Reading a predicted binder interface: a worked example on an HNH nuclease domain

The target is an HNH nuclease domain-containing protein from a Leptospiraceae bacterium; the binder is a 94-residue minibinder.

Target sequence: MKKIKLSRGKVAKVDDQDFPLLSEYKWYINENAERTKLYAMRSRLKEEEGKFPGTKVYMHRFIMKVKDKSVAVKHKNGDTLDNRRANLVIVKRKITKK
Starting binder sequence: SINEMIENEEVRKIIVDITVDKFLKMSDKEIKEFLQDFLEDINSKKFVIELLRKLVEKKPDIPLEIVYVFIGFAEENFSDKTVKELEKILEELQ

Modelled complex:
């Protein structure tokens, strides 16, 4: 387990195997609008335009390689700064009615 | 900013109506692509709920994956209460 420094003195927990790639970027805290959850995120790079929707890249989605926002990546233990793969789950949604 | 504009109820209703009217002229793929960018900076749970409700009212054949873009956005950006409000709209479709 390694720690990635974020803004405001926070850290994200990550696997050793993910630490080198993640360390190539500067990561920040993103607080949700209702101030109930914290996420590790960064701005999308210019060269990533068209590869990621929106202007933000969330660490948990980056690790799990999930770009499609209709697909959720959730934190099993409820700690949204614990981005170890064992704590991340890709949630498939029902796509068709009944 | 859009967030300042949609704080006003009357302006919010107008923006919701304009946005849905735009979607009715788009393919499902275009709607999904637009929403994934458009919702990113929205801070108003009222706007998100009202937008989805009007969209499903005017386009009852909307793919569930587009509804899940709203729910996924709310899961990251709002409280569980707001997520449950959107899930009620999803249940009404099914």

Every structure here is a computer model, and every change in binding is a model's estimate from such structures, not a laboratory measurement.

The target site is rich in positive charge. Lys56 and Lys74 lie on strands, Arg61 on a helix, and Lys37, Lys69, Arg93, Lys94, Lys97 and Lys98 in loops. Glu34 and Asp68 are acidic exceptions, while Tyr39, Tyr58 and Ile95 offer aromatic or greasy surface. The starting binder meets this site mainly through helices 3 and 5. On helix 3, Lys32 pairs with target Asp68, and Glu40 reaches the Gly54 to Lys56 stretch. On helix 5, Glu75 and Glu76 form salt bridges with target Lys74, Arg93 and Arg61.

Each candidate below is compared with the working design, at first the starting binder. A candidate replaces it only if predicted to bind better.

1. What happens with E40W/S79A? Binder Glu40, on helix 3, lies against target Gly54, Thr55 and Lys56 and hydrogen bonds to Thr55 and to the backbone of Thr55 and Lys56. Ser79, in the loop after helix 5, hydrogen bonds to target Glu34 through both side chain and backbone.
Result: predicted binding is weaker, and the working design stays as it is. Trp40 rests on target Tyr58 and Lys69 instead, while Ala79 keeps only its backbone bond. A likely reason is that neither new side chain can replace the lost polar contacts, though the two mutations cannot be separated.

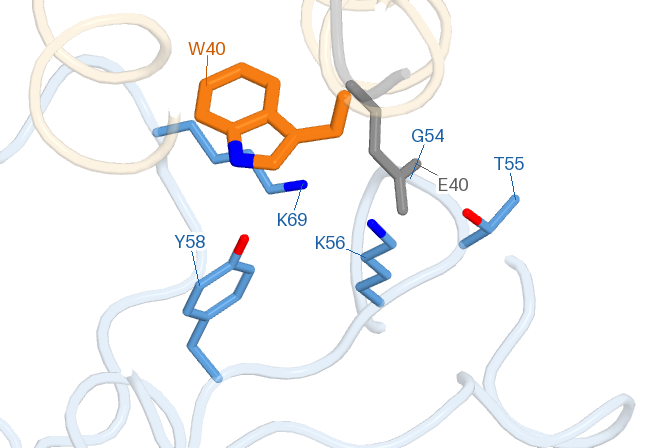
Close-up of E40W near target Gly54, Thr55, Lys56, Tyr58 and Lys69, with the old side chain gray, the new one orange and the target's residues blue. Only one of the repeated predictions is pictured each time, with dashes for its possible hydrogen bonds; some don't hold up in repeat predictions, and the text doesn't count them.

2. Can E76I/N77Y improve the middle of the site? On helix 5, binder Glu76 touches target Tyr39 and forms a salt bridge with Arg61. Its neighbor Asn77 shares a backbone-to-backbone hydrogen bond with target Ala33.
Result: the predicted effect is negative, so the working design is kept. Ile76 now touches target Tyr39 and Tyr58, and Tyr77 hydrogen bonds to Tyr58, but the salt bridge and the Ala33 bond are gone. Uncharged isoleucine cannot pair with Arg61, which probably contributes; the share of each mutation is unknown.

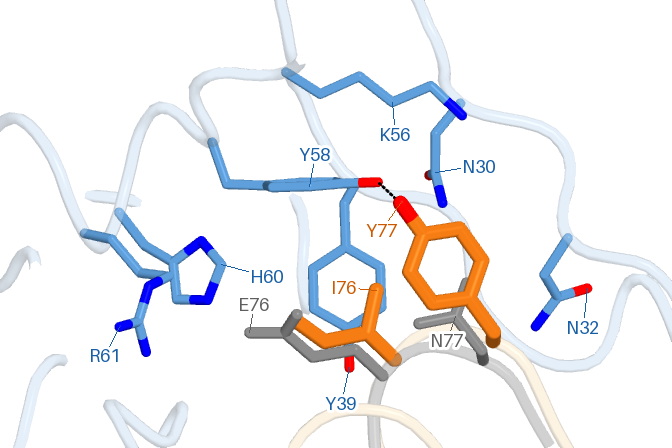
Close-up of E76I/N77Y, with target Asn30, Asn32, Tyr39, Lys56, Tyr58, His60 and Arg61.

3. How does the same helix take E75D/E76P? Binder Glu75 forms salt bridges with target Lys74 and Arg93, and its backbone hydrogen bonds to Lys37 and Tyr39. Glu76 still pairs with Arg61.
Result: this candidate is expected to reduce affinity and is not carried forward. Asp75 holds Lys74 but no longer Arg93, and Pro76 touches only target Tyr39 and Tyr58. Asn77 gains a hydrogen bond to Tyr58, yet the interface has lost two charge pairs, a plausible cause that involves both mutations.

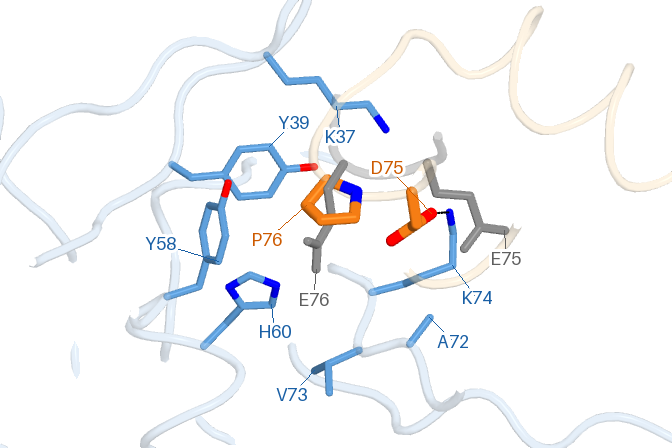
Close-up of E75D/E76P, with target Lys37, Tyr39, Tyr58, His60, Ala72, Val73 and Lys74.

4. Does V69A, a small trim, matter? Binder Val69, on helix 5, presses its side chain against target Ser70.
Result: predicted affinity decreases by a large margin, and the working design does not change. The model finds no placement of this candidate that it trusts, so there are no new contacts to interpret. Alanine is smaller than valine, and the missing bulk may matter, but the contacts cannot confirm it.

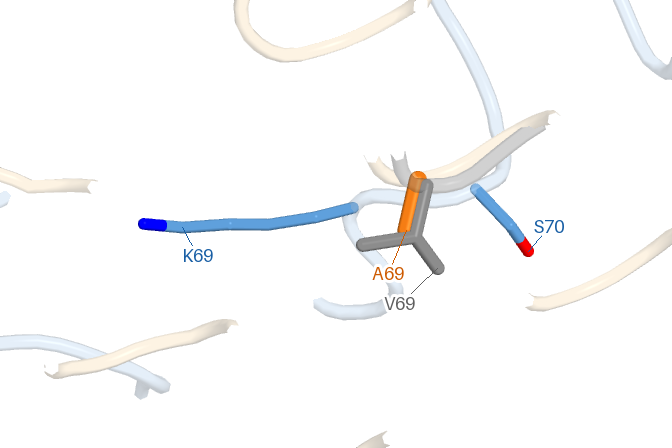
Close-up of V69A beside target Lys69 and Ser70.

5. Are the side chains removed by N43Q/L64A needed? Binder Asn43, in a loop, only grazes target Ala33. Leu64, on helix 5, lies against target Ile95 and Lys97.
Result: predicted binding is about the same, and the working design is retained. Neither Gln43 nor Ala64 holds a lasting contact with the target. The greasy contact made by Leu64 may therefore be worth little, although an opposing effect from N43Q cannot be excluded.

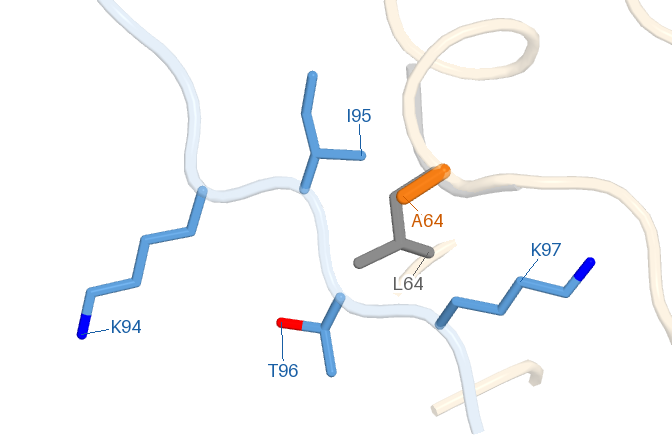
Close-up of L64A, with target Lys94, Ile95, Thr96 and Lys97.

6. Does I71L, a swap between side chains of equal size, make a difference? Binder Ile71, on helix 5, has only a marginal contact with target Arg93.
Result: the predicted effect is negative, and the working design remains in place. Leu71 has the same marginal contact, while Leu64 loses its touch on target Lys97. These contacts hardly explain the drop; the different branching of the side chain may disturb its surroundings, but that is a guess.

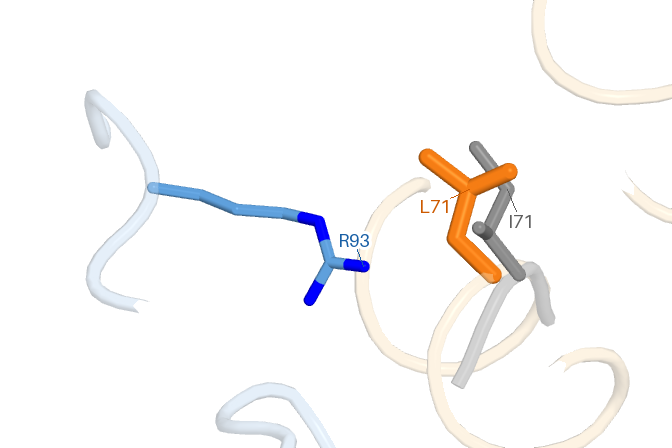
Close-up of I71L beside target Arg93.

7. Can P60W turn a loop residue into a larger contact? Binder Pro60 makes only slight contact with target Lys97.
Result: predicted binding is weaker, so the candidate is set aside. Trp60 finds no lasting partner on the target. Leu64 also leaves Lys97, and Glu76 loses its salt bridge with Arg61, while Thr82 gains a hydrogen bond to Glu34. The bulky ring probably fits poorly here.

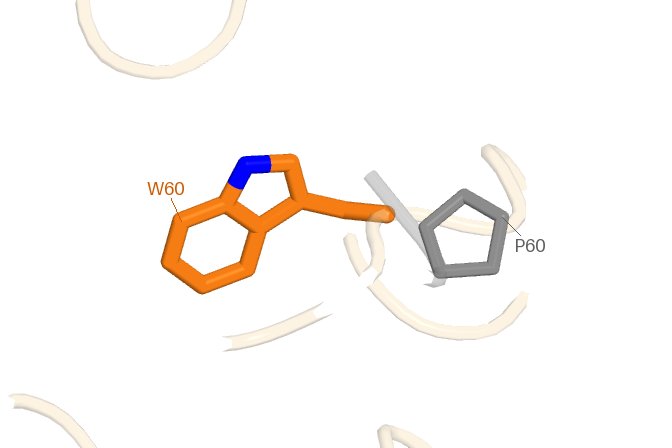
Close-up of P60W, with the old binder laid onto the new pose and no target residue close enough to be drawn.

8. What does L64D do beside the target's lysines? In the working design, binder Leu64 touches target Ile95 and Lys97 through greasy contact alone.
Result: predicted affinity increases, and this candidate becomes the working design. Asp64 still lies against Ile95 and Lys97, adds Thr96, and hydrogen bonds to the backbone of Thr96 and Lys97. It also shares a backbone-to-backbone bond with Lys97. Nearby, Pro63 reaches target Lys98 and Tyr68 reaches Ile95. A small, negatively charged side chain likely suits this polar, lysine-rich stretch better than a greasy one.

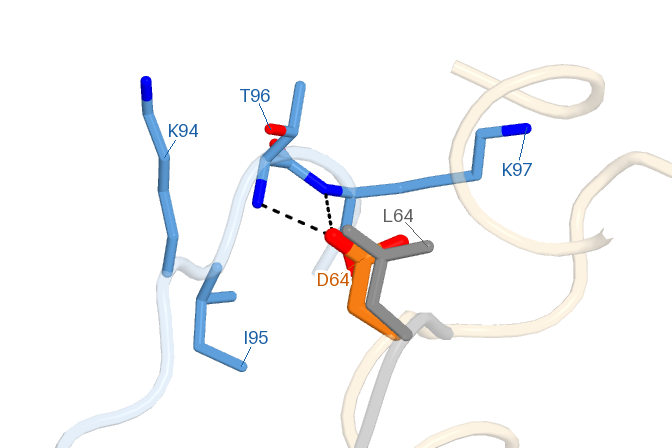
Close-up of L64D, with target Lys94, Ile95, Thr96 and Lys97.

9. Would more aromatic surface, through D64Y/Y68F, serve as well? Binder Asp64 has the contacts just described. Tyr68, one helical turn along, lies against target Ser70, Arg93, Lys94 and Ile95 and hydrogen bonds to the backbone of Lys94.
Result: the candidate is expected to reduce affinity, and the working design stands. Tyr64 touches only Ile95, and Phe68 only Ser70 and Arg93. Both mutations remove a side-chain hydrogen bond to the target's backbone, which probably costs binding, but this pair does not show which loss matters more.

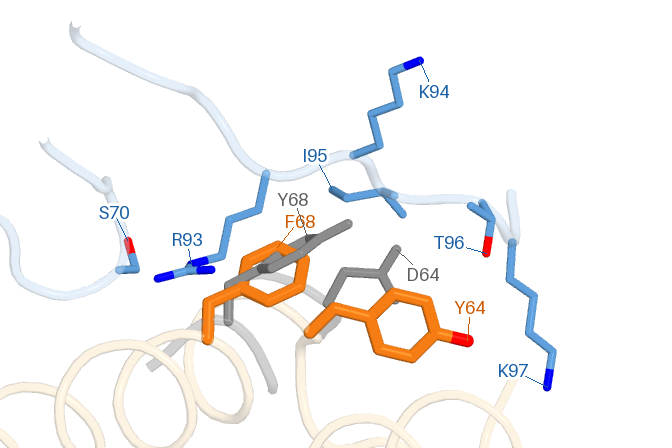
Close-up of D64Y/Y68F, with target Ser70, Arg93, Lys94, Ile95, Thr96 and Lys97.

10. What follows from N77D/F78L at the end of helix 5? Binder Asn77 bonds backbone to backbone with target Ala33, and Phe78 lies against Ala33 and Glu34.
Result: the predicted effect is positive, and the working design now carries both mutations. Asp77 keeps the Ala33 bond, forms salt bridges with target Lys56 and Lys69, and hydrogen bonds to Tyr58. Leu78 gives up its predecessor's contacts, but its backbone bonds to Asn32. Some bonds elsewhere are lost, including the Asp41 to Lys56 salt bridge. The new negative charge between two lysines is a likely help, though F78L may share the credit.

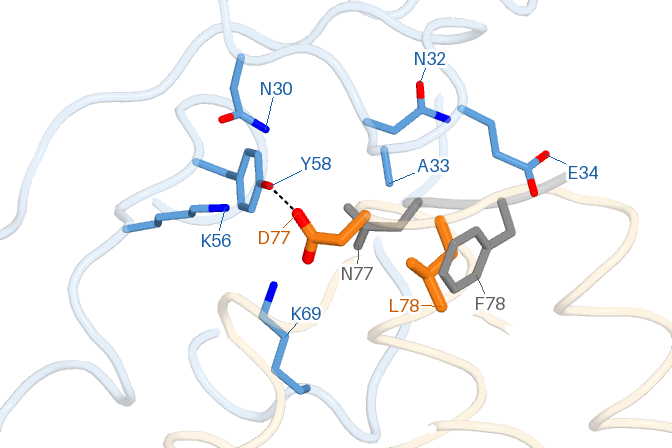
Close-up of N77D/F78L, with target Asn30, Asn32, Ala33, Glu34, Lys56, Tyr58 and Lys69.

11. Can F23L/F73H matter away from the interface? Binder Phe23, on helix 2, and Phe73, on helix 5, have no lasting contact with the target.
Result: predicted binding is stronger, and this candidate becomes the working design. Leu23 and His73 do not touch the target either. Elsewhere, binder Glu40 gains a salt bridge with target Lys69, Asp41 regains its pair with Lys56, and the backbone of Gln36 bonds to Lys69 again. The benefit may come indirectly, through the binder's own packing, but the contacts do not show how.

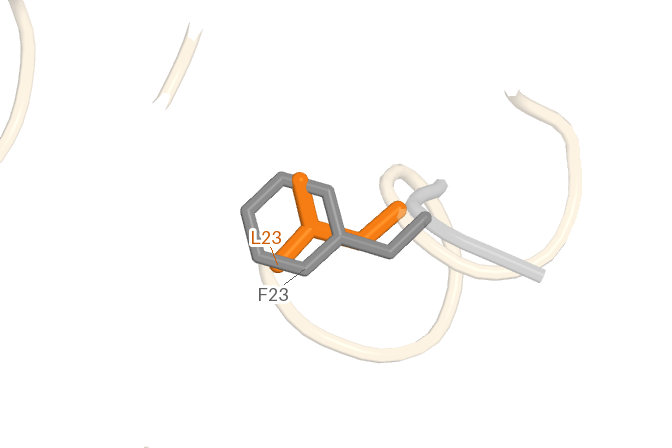
Close-up of F23L, where no target residue is close enough to be drawn.

12. How does helix 5 respond to I71K/L78Y? Binder Ile71 barely meets target Arg93, and Leu78 bonds to Asn32 through its backbone.
Result: predicted affinity decreases sharply, and the working design is unchanged. Tyr78 lies against target Ala33 and Glu34, but Lys71 sits against Arg93, and Asp77 loses its hydrogen bond to Tyr58. Repulsion between the positive charges of Lys71 and Arg93 is a likely factor, without clearing L78Y.

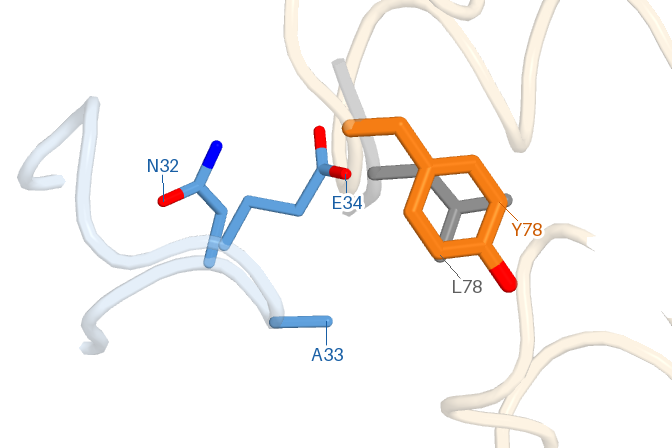
Close-up of L78Y, with target Asn32, Ala33 and Glu34.

13. What is the hydroxyl of Tyr68 worth, tested by Y68F alone? Binder Tyr68 touches target Ser70, Arg93, Lys94 and Ile95 and hydrogen bonds to the Lys94 backbone.
Result: predicted binding is weaker, and the working design keeps its tyrosine. Phe68 still lies against Ser70, Arg93 and Ile95, but the bond to Lys94 disappears. Asp64 also loses its bond to the Thr96 backbone. Phenylalanine has the ring without the hydroxyl, so the missing polar group is the probable cause.

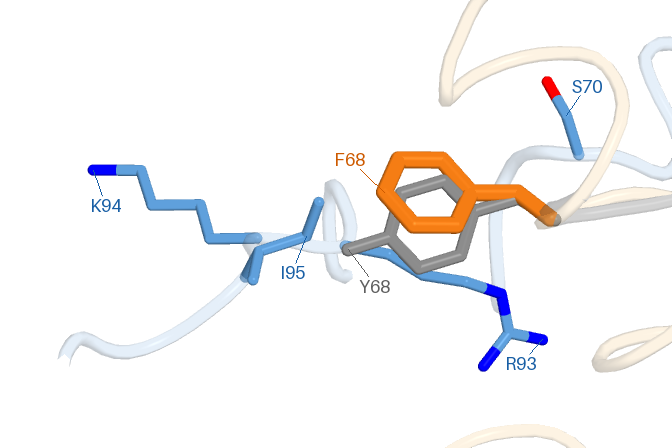
Close-up of Y68F, with target Ser70, Arg93, Lys94 and Ile95.

14. Do smaller polar side chains, in L78N/L93S, suit the site? Binder Leu78 and Leu93, the latter on helix 6, bond through their backbones to target Asn32 and Lys97 respectively.
Result: the predicted effect is strongly negative, and neither mutation is kept. Asn78 gains hydrogen bonds to Tyr39 and to the Lys37 backbone, and Ser93 keeps its backbone bond. Meanwhile Asp77 loses its bonds to Ala33 and Tyr58. The loss of greasy bulk at both positions may be harmful, but the pair leaves this unresolved.

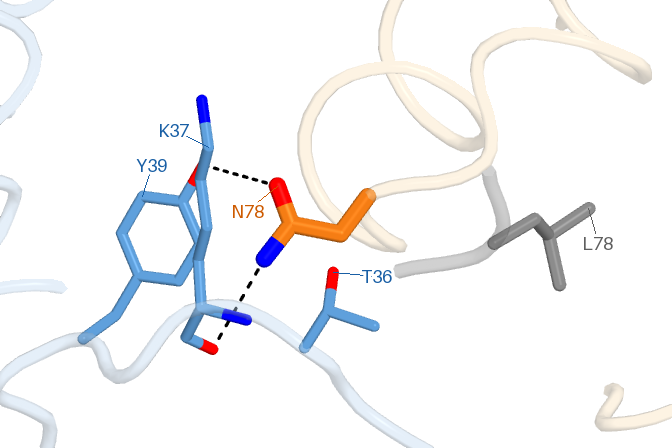
Close-up of L78N, with the old binder laid onto the new pose and target Thr36, Lys37 and Tyr39 drawn.

15. What if the charge at position 64 is reversed, in I62V/D64K? Binder Ile62, in a loop, only brushes target Lys97, while Asp64 holds Ile95, Thr96 and Lys97.
Result: the candidate is expected to reduce affinity greatly, so the working design keeps Asp64. Lys64 retains just a faint contact with Thr96, and Val62 has none that lasts. A positive side chain beside the target's own lysines is probably repelled, although I62V could also contribute.

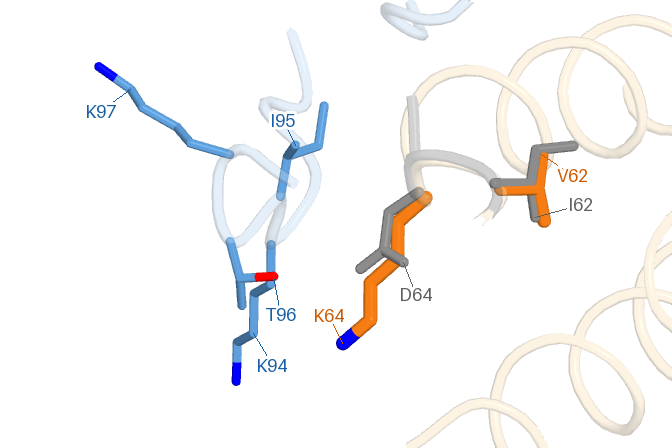
Close-up of I62V/D64K, with target Lys94, Ile95, Thr96 and Lys97.

16. Is there room for L93W on helix 6? Binder Leu93 bonds to target Lys97 through its backbone.
Result: predicted affinity decreases by a wide margin, and the working design goes on unaltered. Trp93 has no lasting contact with the target. The backbone of Pro60 loses its bond to Lys97, Pro63 leaves Lys98, and Asp64 leaves Thr96. Tryptophan is much larger than leucine and probably pushes this edge of the binder out of place.

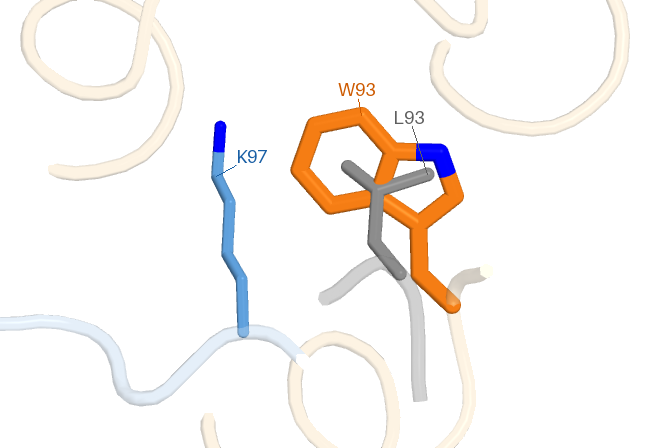
Close-up of L93W beside target Lys97.

17. Does E40D, which shortens an acid but keeps its charge, change anything? Binder Glu40 touches target Gly54, Thr55 and Lys56, hydrogen bonds along that stretch, and pairs with Lys69.
Result: predicted binding is essentially unchanged, and the working design keeps Glu40. Asp40 retains the salt bridge with Lys69 and the hydrogen bonds to Thr55 and the backbone of Thr55 and Lys56, though it touches only Gly54 closely. The preserved charge likely accounts for the similar result.

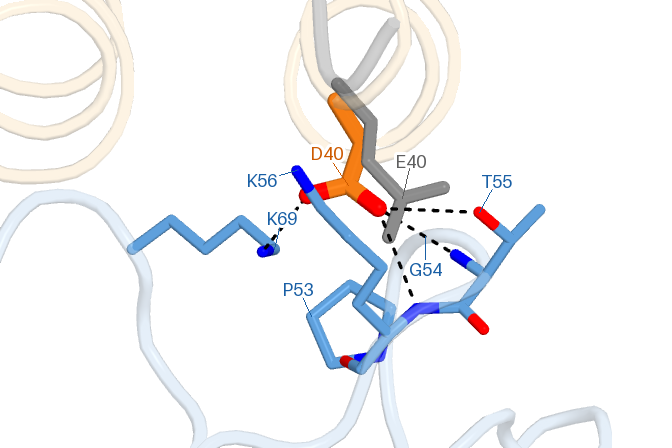
Close-up of E40D, with target Pro53, Gly54, Thr55, Lys56 and Lys69.

The best design overall is therefore the starting binder with L64D, N77D/F78L and F23L/F73H, and its predicted improvement over the start is large.

Final binder sequence: SINEMIENEEVRKIIVDITVDKLLKMSDKEIKEFLQDFLEDINSKKFVIELLRKLVEKKPDIPDEIVYVFIGHAEEDLSDKTVKELEKILEELQ

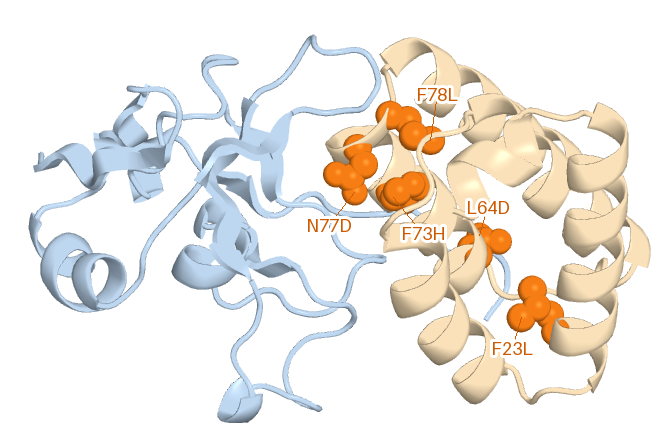
The whole final complex, with the target pale blue, the binder pale orange and the side chains that differ from the start shown as orange spheres.

What this target wants from a binder

The predictions favor acidic side chains facing the target's lysines and arginines. Position 64 is the clearest case: aspartate alone improves on leucine, while the candidates with tyrosine or lysine there do worse, each alongside another mutation. At position 40 either acid serves, and the candidate with tryptophan is weaker. Glu75 and Glu76 pair with Lys74, Arg93 and Arg61, and both candidates that disturb them lose predicted affinity. Asp77 arrives in a favorable pair; in the final model it hydrogen bonds to Tyr58, but its salt bridges to Lys56 and Lys69 are absent, so their value is uncertain.

Some positions need a particular shape. Position 68 favors tyrosine, whose ring and hydroxyl both appear useful. Val69 should keep its bulk, and Ile71 tolerates even leucine poorly. Leucine suits position 93, where tryptophan is strongly disfavored. Leucine at 78 is the best supported choice, but every test there is paired with another mutation.

The predictions advise against positive charge near Arg93 and Lys97, against tryptophan at positions 60 and 93, and against trading hydrogen bonds for greasy surface. They also suggest looking beyond direct contacts, since F23L/F73H helps without touching the target, for reasons the model leaves open.